# Designing an antibody Fv against an HTH luxR-type domain-containing protein

Target sequence: MSSKTPHEHRQTRDIVLSDRERQYLGLVARGKHPSHVALITGADETEVKDTLERVRNRLGAANLLNAVSIALLRGLIEQDA

Starting Fv: VH: EVTLKESGPALVKPTQTLTLTCTFSGFSLNTILIGVGWIRQPPGKALEWLANIDYDDDKDYNPSLKNRLTISKDTSKNQVVLTMTNMDPVDTATYYCARVYLFGFDVWGQGTMVTVSS VL: DIQMTQSPSSLSASVGDRVTITCLASEDDDINVAWYQQKPGKAPKLLIYAIDILQSGVPSRFSGSGSGTDYTLTISSLQPEDFATYYCQQSSFTTWTFGGGTKVEIK

Backbone model:
């Protein structure tokens, strides 16, 4: 049966982004569409999109741009240029 | 304290080019997702986004106005400049500059009224 | 280009009422949504950014929500200082678009 653990406890789990996840999301934060991220990094566009979608889900974000905002607010990606 | 202030002519004639300068203080365009945007509001009407420029000199323009707009920055002077060509009386509005942060406009200038009259 | 259809265009309410303002995006795309309050003769003031995050210094009676195409600003208990015009604004990778505004008036 489902746990009686508070919903808030489950949602406060620490999230760690890999170097690649931080790289891709950081470029999106700089205004680069995932297709441009693929061009800049030399990565496959499908791999970039799949990676960003996984990050979005782990952050509980409504969409990619919302994920960027959450990541910046939580200090998961760098704010300095 | 973050501030922005718009300056430029209050009156222009139809067909002239409008140049507005936003002078800001309390931040620099050296942080990701920090930018400056321009928004206008005709008297009694809704807000209309015009253009943004970010720390990386990436520029975005309202598509319906893109052929008329140019945005640029002078980071050493803490200034952003908007140029809008071929002004018409329908362009009469209050023009605001505002700081872009986290996909929103978090600090606004007081606005400057620009009247276009023949 | 993503349009934001804001409703209602105006409403009348009493102090203490729960007020809900809705914006519908023309496309289900990656957008962030912000909400602004504007009083006559003044620049807009940011209330909510990133869909549901309250700007510093904004009272907790303001909240945002939404996903996909449907986005909502809620004022849980309207106060005298909340009579103003409210705007939603979407940001996407390339364009930013304001809704048409909602004037909130005293009943």
């Amino acid at each position: 049966m489902s746990s009686k653990t508070p919903h808030e406890h489950r949602q406060t789990r620490d999230i760690v982004l890999s170097d690649r996840e931080r790289q891709y999301l950081g470029l999106v934060a700089r205004g680069k569409h995932p297709s441009h991220v693929a061009l800049i990094t030399g990565a496959d566009e499908t791999e970039v999109k799949d990676t960003l979608e996984r990050v979005r889900n782990r952050l509980g974000a409504a969409n990619l741009l919302n994920a960027v905002s959450i990541a910046l607010l939580r200090g998961l990606i760098e704010q300095d240029a | 304290e973050v501030t922005l202030k718009e300056s430029g002519p209050a009156l222009v004639k139809p067909t002239q080019t409008l140049t507005l300068t936003c002078t800001f203080s309390g931040f620099s365009l050296n942080t990701i997702l920090i930018g400056v945007g321009w928004i206008r509001q005709p008297p009694g009407k809704a807000l209309e986004w015009l253009a943004n420029i970010d720390y990386d000199d990436d520029k975005d323009y309202n598509p319906s106005l893109k052929n008329r707009l140019t945005i640029s920055k002078d980071t050493s002077k803490n200034q952003v400049v908007l140029t809008m060509t071929n002004m018409d009386p329908v362009d009469t509005a209050t023009y605001y500059c505002a700081r872009v942060y986290l996909f929103g406009f978090d600090v606004w200038g007081q606005g400057t009224m620009v009247t276009v009259s023949s | 280009d993503i349009q934001m259809t804001q409703s209602p265009s105006s409403l009348s309410a009493s102090v203490g009422d729960r007020v809900t303002i809705t914006c519908l995006a023309s496309e289900d795309d990656d957008i962030n949504v912000a909400w602004y309050q504007q009083k006559p003769g003044k620049a807009p003031k940011l209330l909510i950014y990133a869909i549901d995050i309250l700007q510093s210094g904004v009272p907790s009676r303001f909240s945002g929500s939404g996903s996909g195409t449907d986005y909502t600003l809620t004022i849980s208990s309207l106060q005298p200082e909340d009579f103003a015009t409210y705007y939603c604004q979407q940001s996407s990778f390339t364009t930013w678009t304001f809704g048409g505004g909602t004037k909130v008036e005293i009943k």

The target is an HTH luxR-type domain-containing protein. At the site, one target helix presents hydrophobic L64, L65, V68, L72 and L73 alongside polar N66 and S69. Around it lie the target's loop residue N63, the stretch from V28 to P34, and the tail, Q79 to A81. In the starting design, the heavy-chain loops reach the tail, R30 and the helix, while the light-chain loops gather mainly around the helix's beginning.

All structures and binding outcomes here are predicted, and none is measured. Each mutant is made from, and compared with, the working design, meaning the best so far. Numbering is sequential along each chain and follows no antibody scheme.

## 1. Light-chain D30L/N32T

Light-chain D30L/N32T scores level with the starting design, which is kept. These CDR-L1 positions give up hydrogen bonds to target S69 and the backbone of L64 and L65. In exchange, the new leucine lies against target H33, P34 and L64, and light-chain D52 bonds to target N66. The gains may offset the losses.

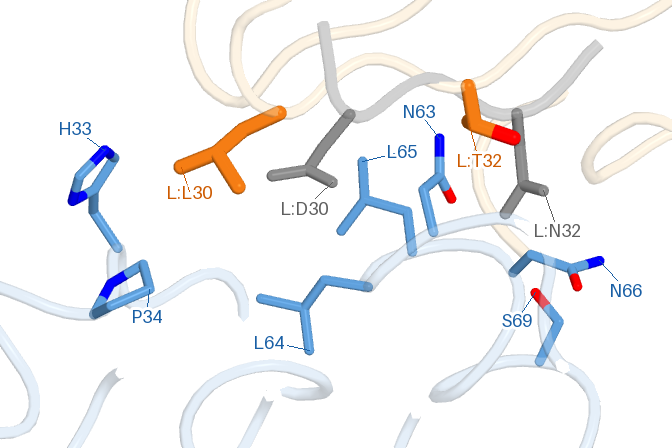
Light-chain D30L/N32T near target H33, P34, L64, L65 and S69, with old side chains gray, new ones orange and target residues blue. These views use one predicted model apiece and draw its polar contacts as dashes; only those that persist from model to model count as bonds in the text.

## 2. Heavy-chain T31K

With heavy-chain T31K, predicted binding is stronger. The lysine, in CDR-H1, keeps threonine's contact with target Q79 and adds a salt bridge to D80. The backbone of heavy-chain I32 also gains a hydrogen bond to target Q79. A long, positive side chain appears to suit the acidic tail, and this mutant becomes the working design.

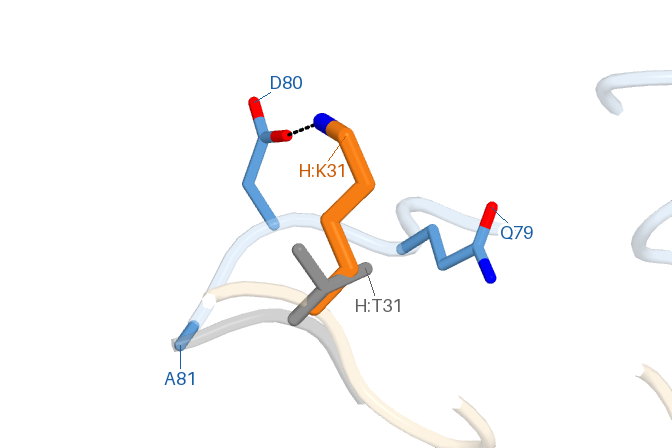
Heavy-chain T31K beside target Q79, D80 and A81.

## 3. Light-chain I51Q

Light-chain I51Q scores far below the working design. Isoleucine in CDR-L2 rests against target N66, whereas glutamine only grazes N63 and N66. Hydrogen bonds from light-chain N32 to target N66 and from heavy-chain I32 to target Q79 disappear. A flexible, polar side chain probably supports this region less well.

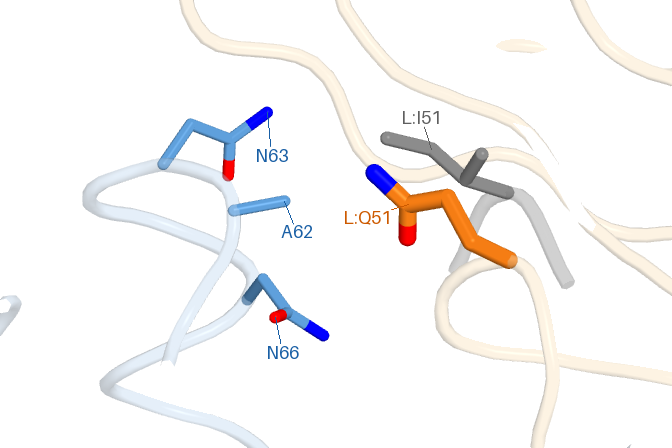
Light-chain I51Q with target A62, N63 and N66.

## 4. Heavy-chain D58L and light-chain I53L

The predicted effect of heavy-chain D58L with light-chain I53L is negative. Position 58 loses its faint contact with target R30, while position 53 stays at the edge of target L73. A hydrogen bond from heavy-chain I32 to target Q79 also goes. These small shifts do not reveal which substitution is responsible.

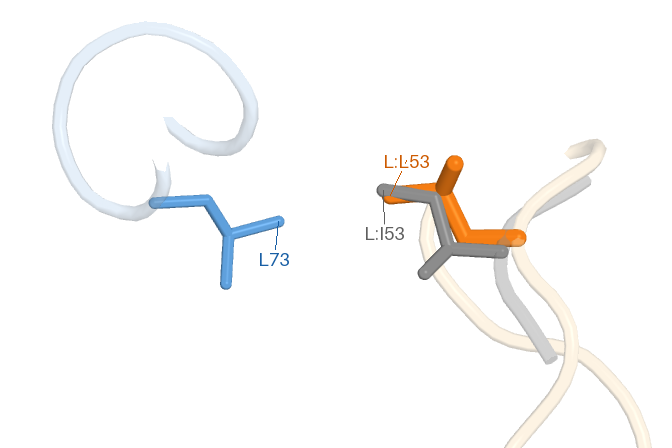
Light-chain I53L next to target L73.

## 5. Light-chain I51H

Light-chain I51H is less likely to bind, by the model. Histidine still meets target N66, and its loop neighbors reach target S3, K4 and P6. However, light-chain D30 loses contact with target N63, and light-chain N32 loses its bond to target N66. Contacts near the target's N-terminus seem a poor trade for these.

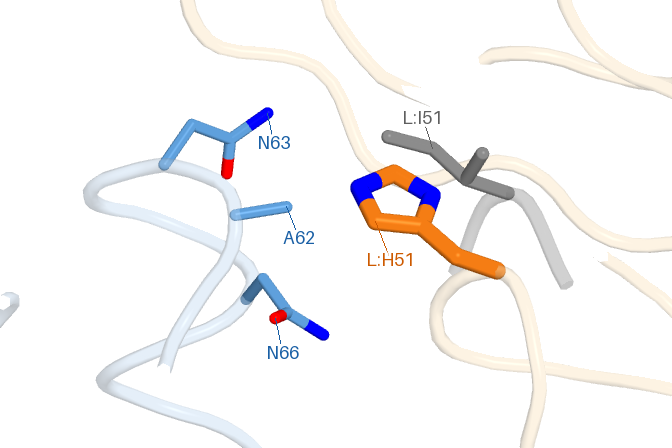
Light-chain I51H with target A62, N63 and N66.

## 6. Heavy-chain Y101P/F103L

Heavy-chain Y101P/F103L is predicted to destabilize the complex severely. In the working design's CDR-H3, Y101 brushes target Q79 and F103 covers target L65 and V68. The mutant cannot be placed reliably, so its contacts are unknown. Proline may distort the loop, or leucine may cover too little surface.

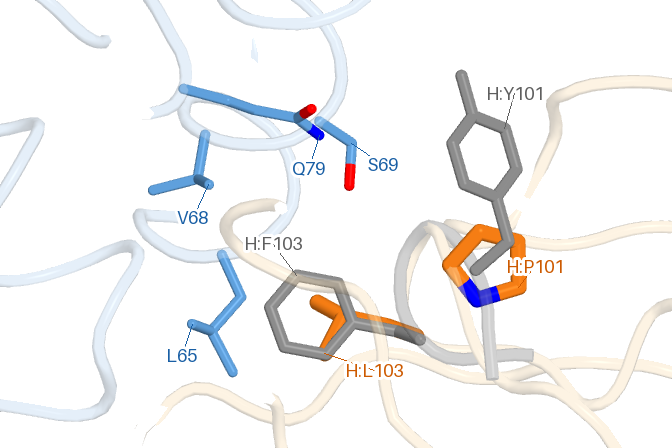
Heavy-chain Y101P/F103L with target L65, V68, S69 and Q79.

## 7. Light-chain Y49V/S91N

Predicted binding is much weaker with light-chain Y49V/S91N. The framework tyrosine leans on target L73, which the shorter valine does not reach, while position 91 remains marginal to target L65. Despite some new contacts elsewhere, heavy-chain K31 lets go of target Q79 and D80, and light-chain D30 loses its bond to target L64. The Fv may shift as a whole, through either substitution.

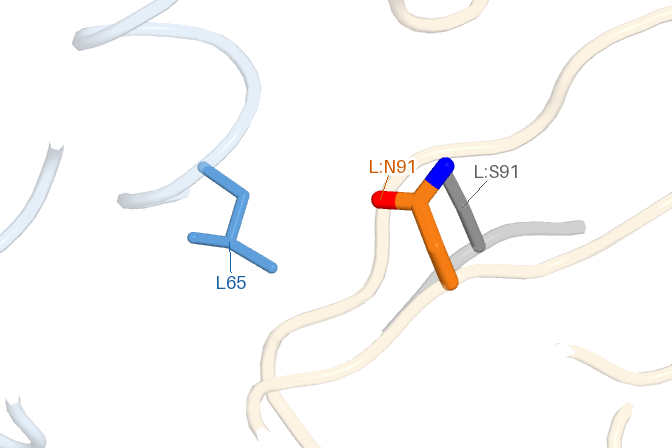
Light-chain S91N beside target L65.

## 8. Light-chain D30S

Light-chain D30S leaves predicted binding about the same. Like aspartate, serine touches target N63 and bonds to the L64 backbone. It adds hydrogen bonds to target N63 and the L65 backbone but no longer packs against L64. Extra hydrogen bonds need not help, since they replace bonds to water, and aspartate stays.

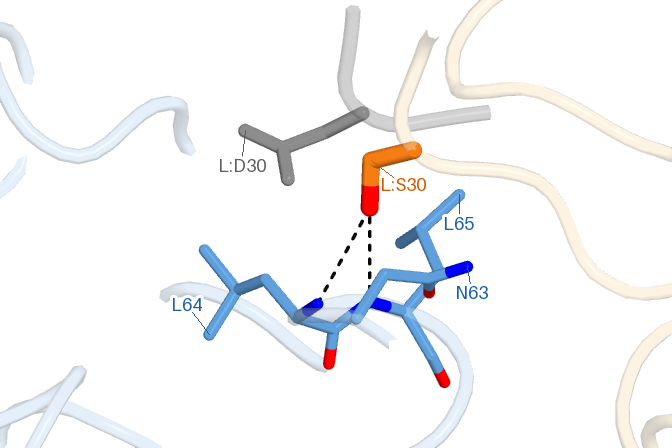
Light-chain D30S with target N63, L64 and L65.

## 9. Heavy-chain I32P

Heavy-chain I32P has a strongly negative predicted effect. Isoleucine's backbone hydrogen-bonds to target Q79, whereas proline touches R30 and A81 without those bonds. The salt bridge from heavy-chain K31 to target D80 also breaks. Proline lacks a backbone NH and restricts the loop's shape, which probably undoes the pairing with the tail.

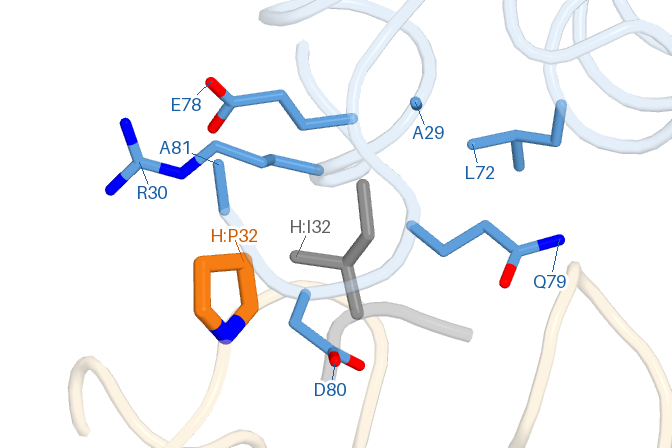
Heavy-chain I32P among target R30, Q79, D80 and A81.

## 10. Light-chain D30N

Light-chain D30N scores on a par with the working design and is not adopted. Asparagine reproduces aspartate's contacts with target N63 and L64, including the backbone hydrogen bond, so the charge appears dispensable. Heavy-chain I32 loses a bond to target Q79 at no evident cost.

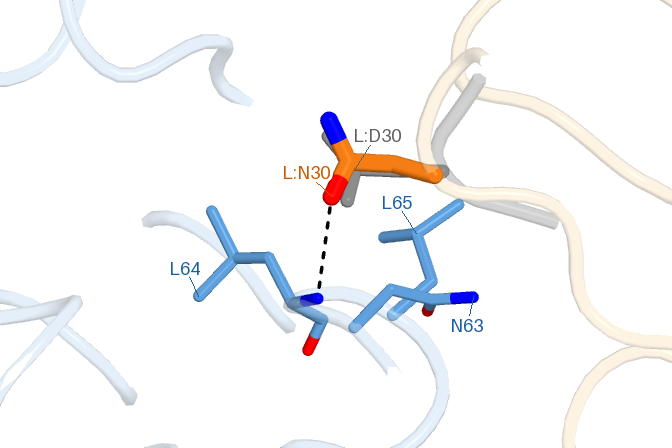
Light-chain D30N with target N63, L64 and L65.

## 11. Heavy-chain K31Y/L33W

Heavy-chain K31Y/L33W weakens predicted binding. Tyrosine lies against target D80 but cannot form lysine's salt bridge. Tryptophan keeps leucine's contact with target L72 and extends to Q79, which loses a bond to heavy-chain I32. The missing charge is a plausible cause, though the added bulk could also matter.

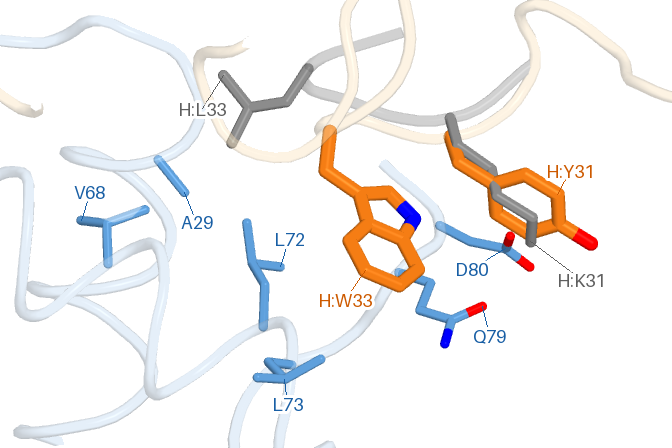
Heavy-chain K31Y/L33W near target L72, Q79 and D80.

## 12. Light-chain I51E/S92W

By the model, light-chain I51E/S92W is far less likely to bind. Beforehand, I51 sits against target N66 and S92 skims target L65. No dependable arrangement emerges for the mutant, so contacts cannot explain the result. Either the new charge or the large ring may be hard to accommodate.

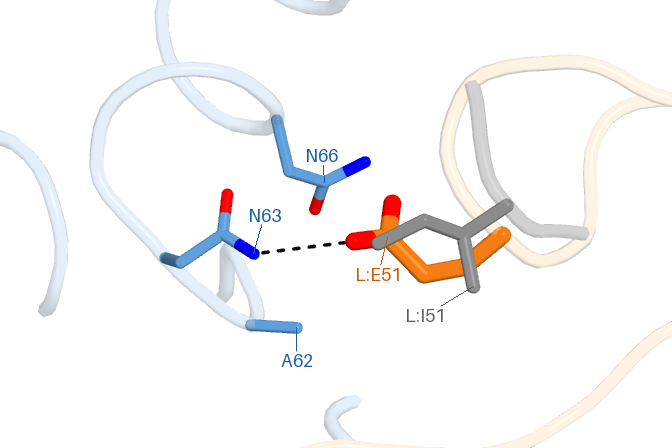
Light-chain I51E with target A62, N63 and N66.

## 13. Light-chain I51T

Light-chain I51T scores below the working design. Threonine trades contact with target N66 for a hydrogen bond to N63, and light-chain D52 gains a salt bridge to target R10. As with glutamine and histidine, light-chain N32 loses its bond to target N66. This suggests that isoleucine's nonpolar bulk helps organize the neighboring polar contacts.

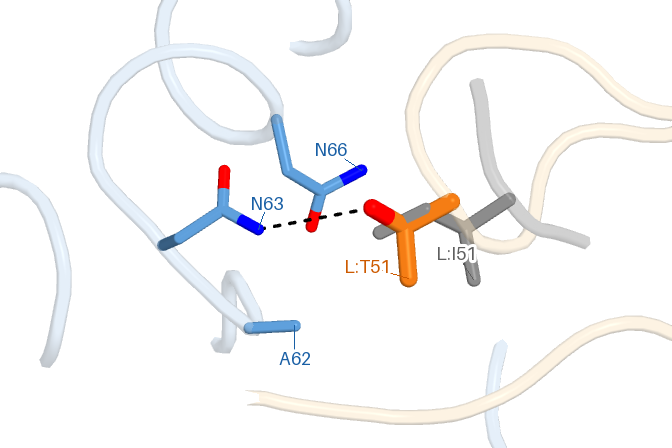
Light-chain I51T with target A62, N63 and N66.

## 14. Light-chain S92L

Light-chain S92L is predicted to destabilize the complex greatly. Serine in CDR-L3 has only a glancing contact with target L65, and leucine finds no lasting partner. Hydrogen bonds to target L64, N66 and Q79 vanish elsewhere. The damage looks indirect, perhaps because a larger side chain displaces neighboring loops.

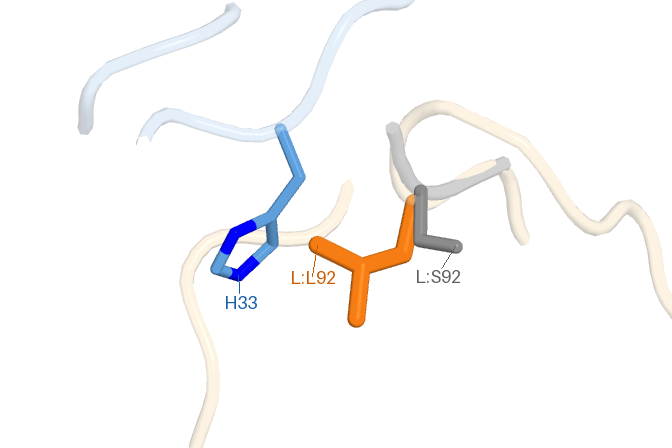
Light-chain S92L near target H33, with the old binder superimposed on the new pose.

## 15. Heavy-chain L33I/L102I

The predicted effect of heavy-chain L33I/L102I is neutral. Position 33 still meets target L72, while position 102 moves from target L72 and L73 to S69 and L73. This hydrophobic patch seems to tolerate different branching. The working design keeps its leucines.

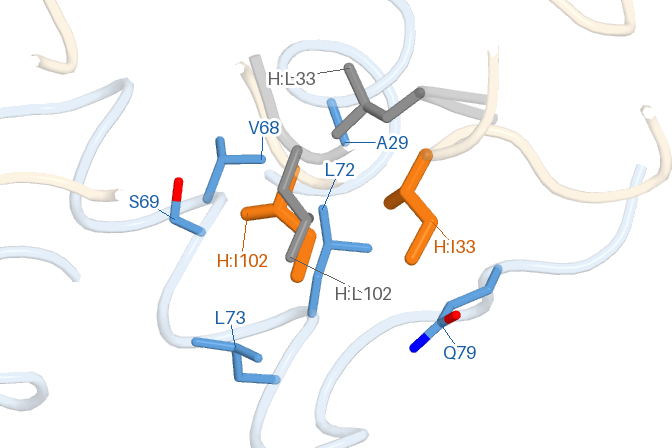
Heavy-chain L33I/L102I facing target S69, L72 and L73.

## 16. Heavy-chain F103R and light-chain F93W

Heavy-chain F103R with light-chain F93W scores above the working design and replaces it. Tryptophan keeps phenylalanine's contacts with target V28, G31, H33 and L65 and adds K32. Arginine stays against target L65 but gives up V68, and light-chain N32 loses its bonds to target L65 and S69. The broader ring may outweigh these losses, but the substitutions are not tested separately.

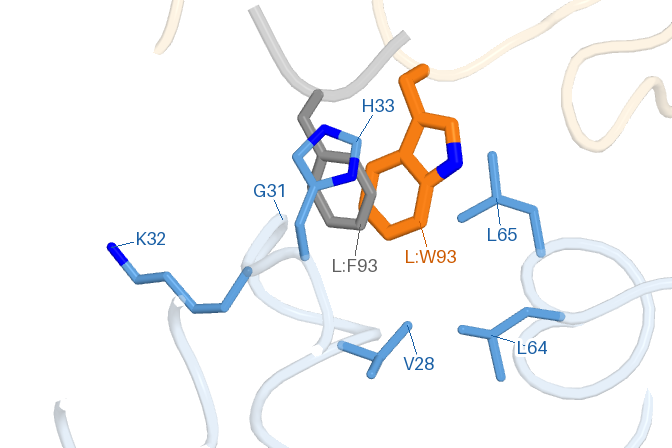
Light-chain F93W among target V28, G31, K32, H33, L64 and L65.

## 17. Light-chain I53V/W93F

Predicted binding is weaker with light-chain I53V/W93F. Restoring phenylalanine loses target K32, and valine keeps target L73 but loses H7. Light-chain N32 regains its bonds to target L65 and S69, evidently without making up the difference. This fits a preference for tryptophan at position 93, although I53V may contribute.

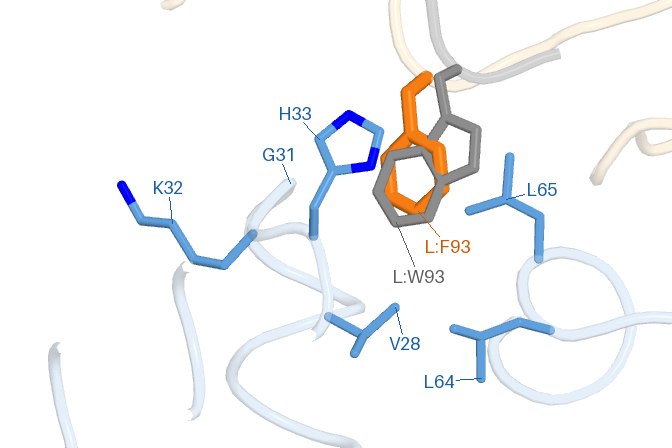
Light-chain W93F among target V28, G31, K32, H33, L64 and L65.

## 18. Heavy-chain Y101F and light-chain N32E

Heavy-chain Y101F with light-chain N32E is predicted to stabilize the complex, and both are carried forward. Glutamate keeps asparagine's hydrogen bond to target N66, adds a bond to S69 and lies against L65. Position 101 remains peripheral, now near target L73 instead of Q79. Light-chain Y49 takes over target L73 from light-chain I53, and light-chain W93 reaches target L64. Glutamate's longer reach is a plausible explanation, though its effect is not isolated.

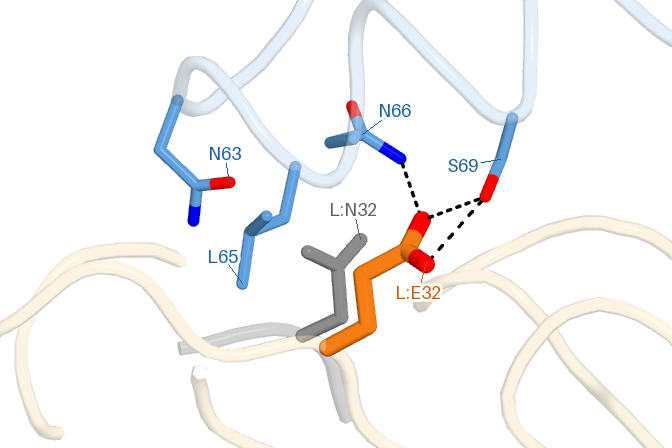
Light-chain N32E with target N63, L65, N66 and S69.

## The final design and what the target wants

The best design overall is mutant 18: VH: EVTLKESGPALVKPTQTLTLTCTFSGFSLNKILIGVGWIRQPPGKALEWLANIDYDDDKDYNPSLKNRLTISKDTSKNQVVLTMTNMDPVDTATYYCARVFLRGFDVWGQGTMVTVSS VL: DIQMTQSPSSLSASVGDRVTITCLASEDDDIEVAWYQQKPGKAPKLLIYAIDILQSGVPSRFSGSGSGTDYTLTISSLQPEDFATYYCQQSSWTTWTFGGGTKVEIK

It carries heavy-chain T31K/Y101F/F103R and light-chain N32E/F93W. It scores far above the starting design, and its interface is predicted with confidence.

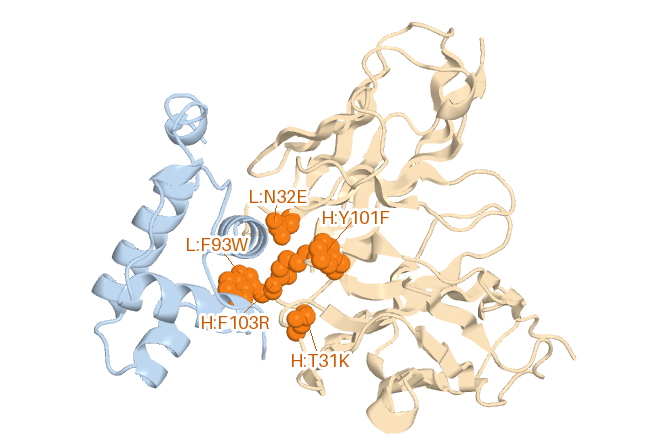
The whole final complex, with the target pale blue, the binder pale orange and side chains that differ from the start as orange spheres.

At the target's tail, the predictions favor lysine at heavy-chain 31 to pair with target D80, and a backbone at heavy-chain 32 that can hydrogen-bond to target Q79. Over target L72 and L73, they favor hydrophobic cover: leucine or isoleucine at heavy-chain 33 and 102, with the ring of light-chain Y49 alongside.

Around target N66 and S69, the favored arrangement is nonpolar isoleucine at light-chain 51 and a long hydrogen-bond acceptor, glutamate, at light-chain 32. A broad tryptophan at light-chain 93 spans target V28, G31 to H33, L64 and L65. The glutamate and tryptophan are supported only together with heavy-chain Y101F and F103R, respectively. Light-chain 30 is more permissive, accepting aspartate, asparagine or serine.

The predictions disfavor proline at heavy-chain 32, polar replacements at light-chain 51 and bulk at light-chain 92, as well as the pairs heavy-chain Y101P/F103L and light-chain Y49V/S91N. They favor holding the helix and the tail together over trading those contacts for new ones at the rim.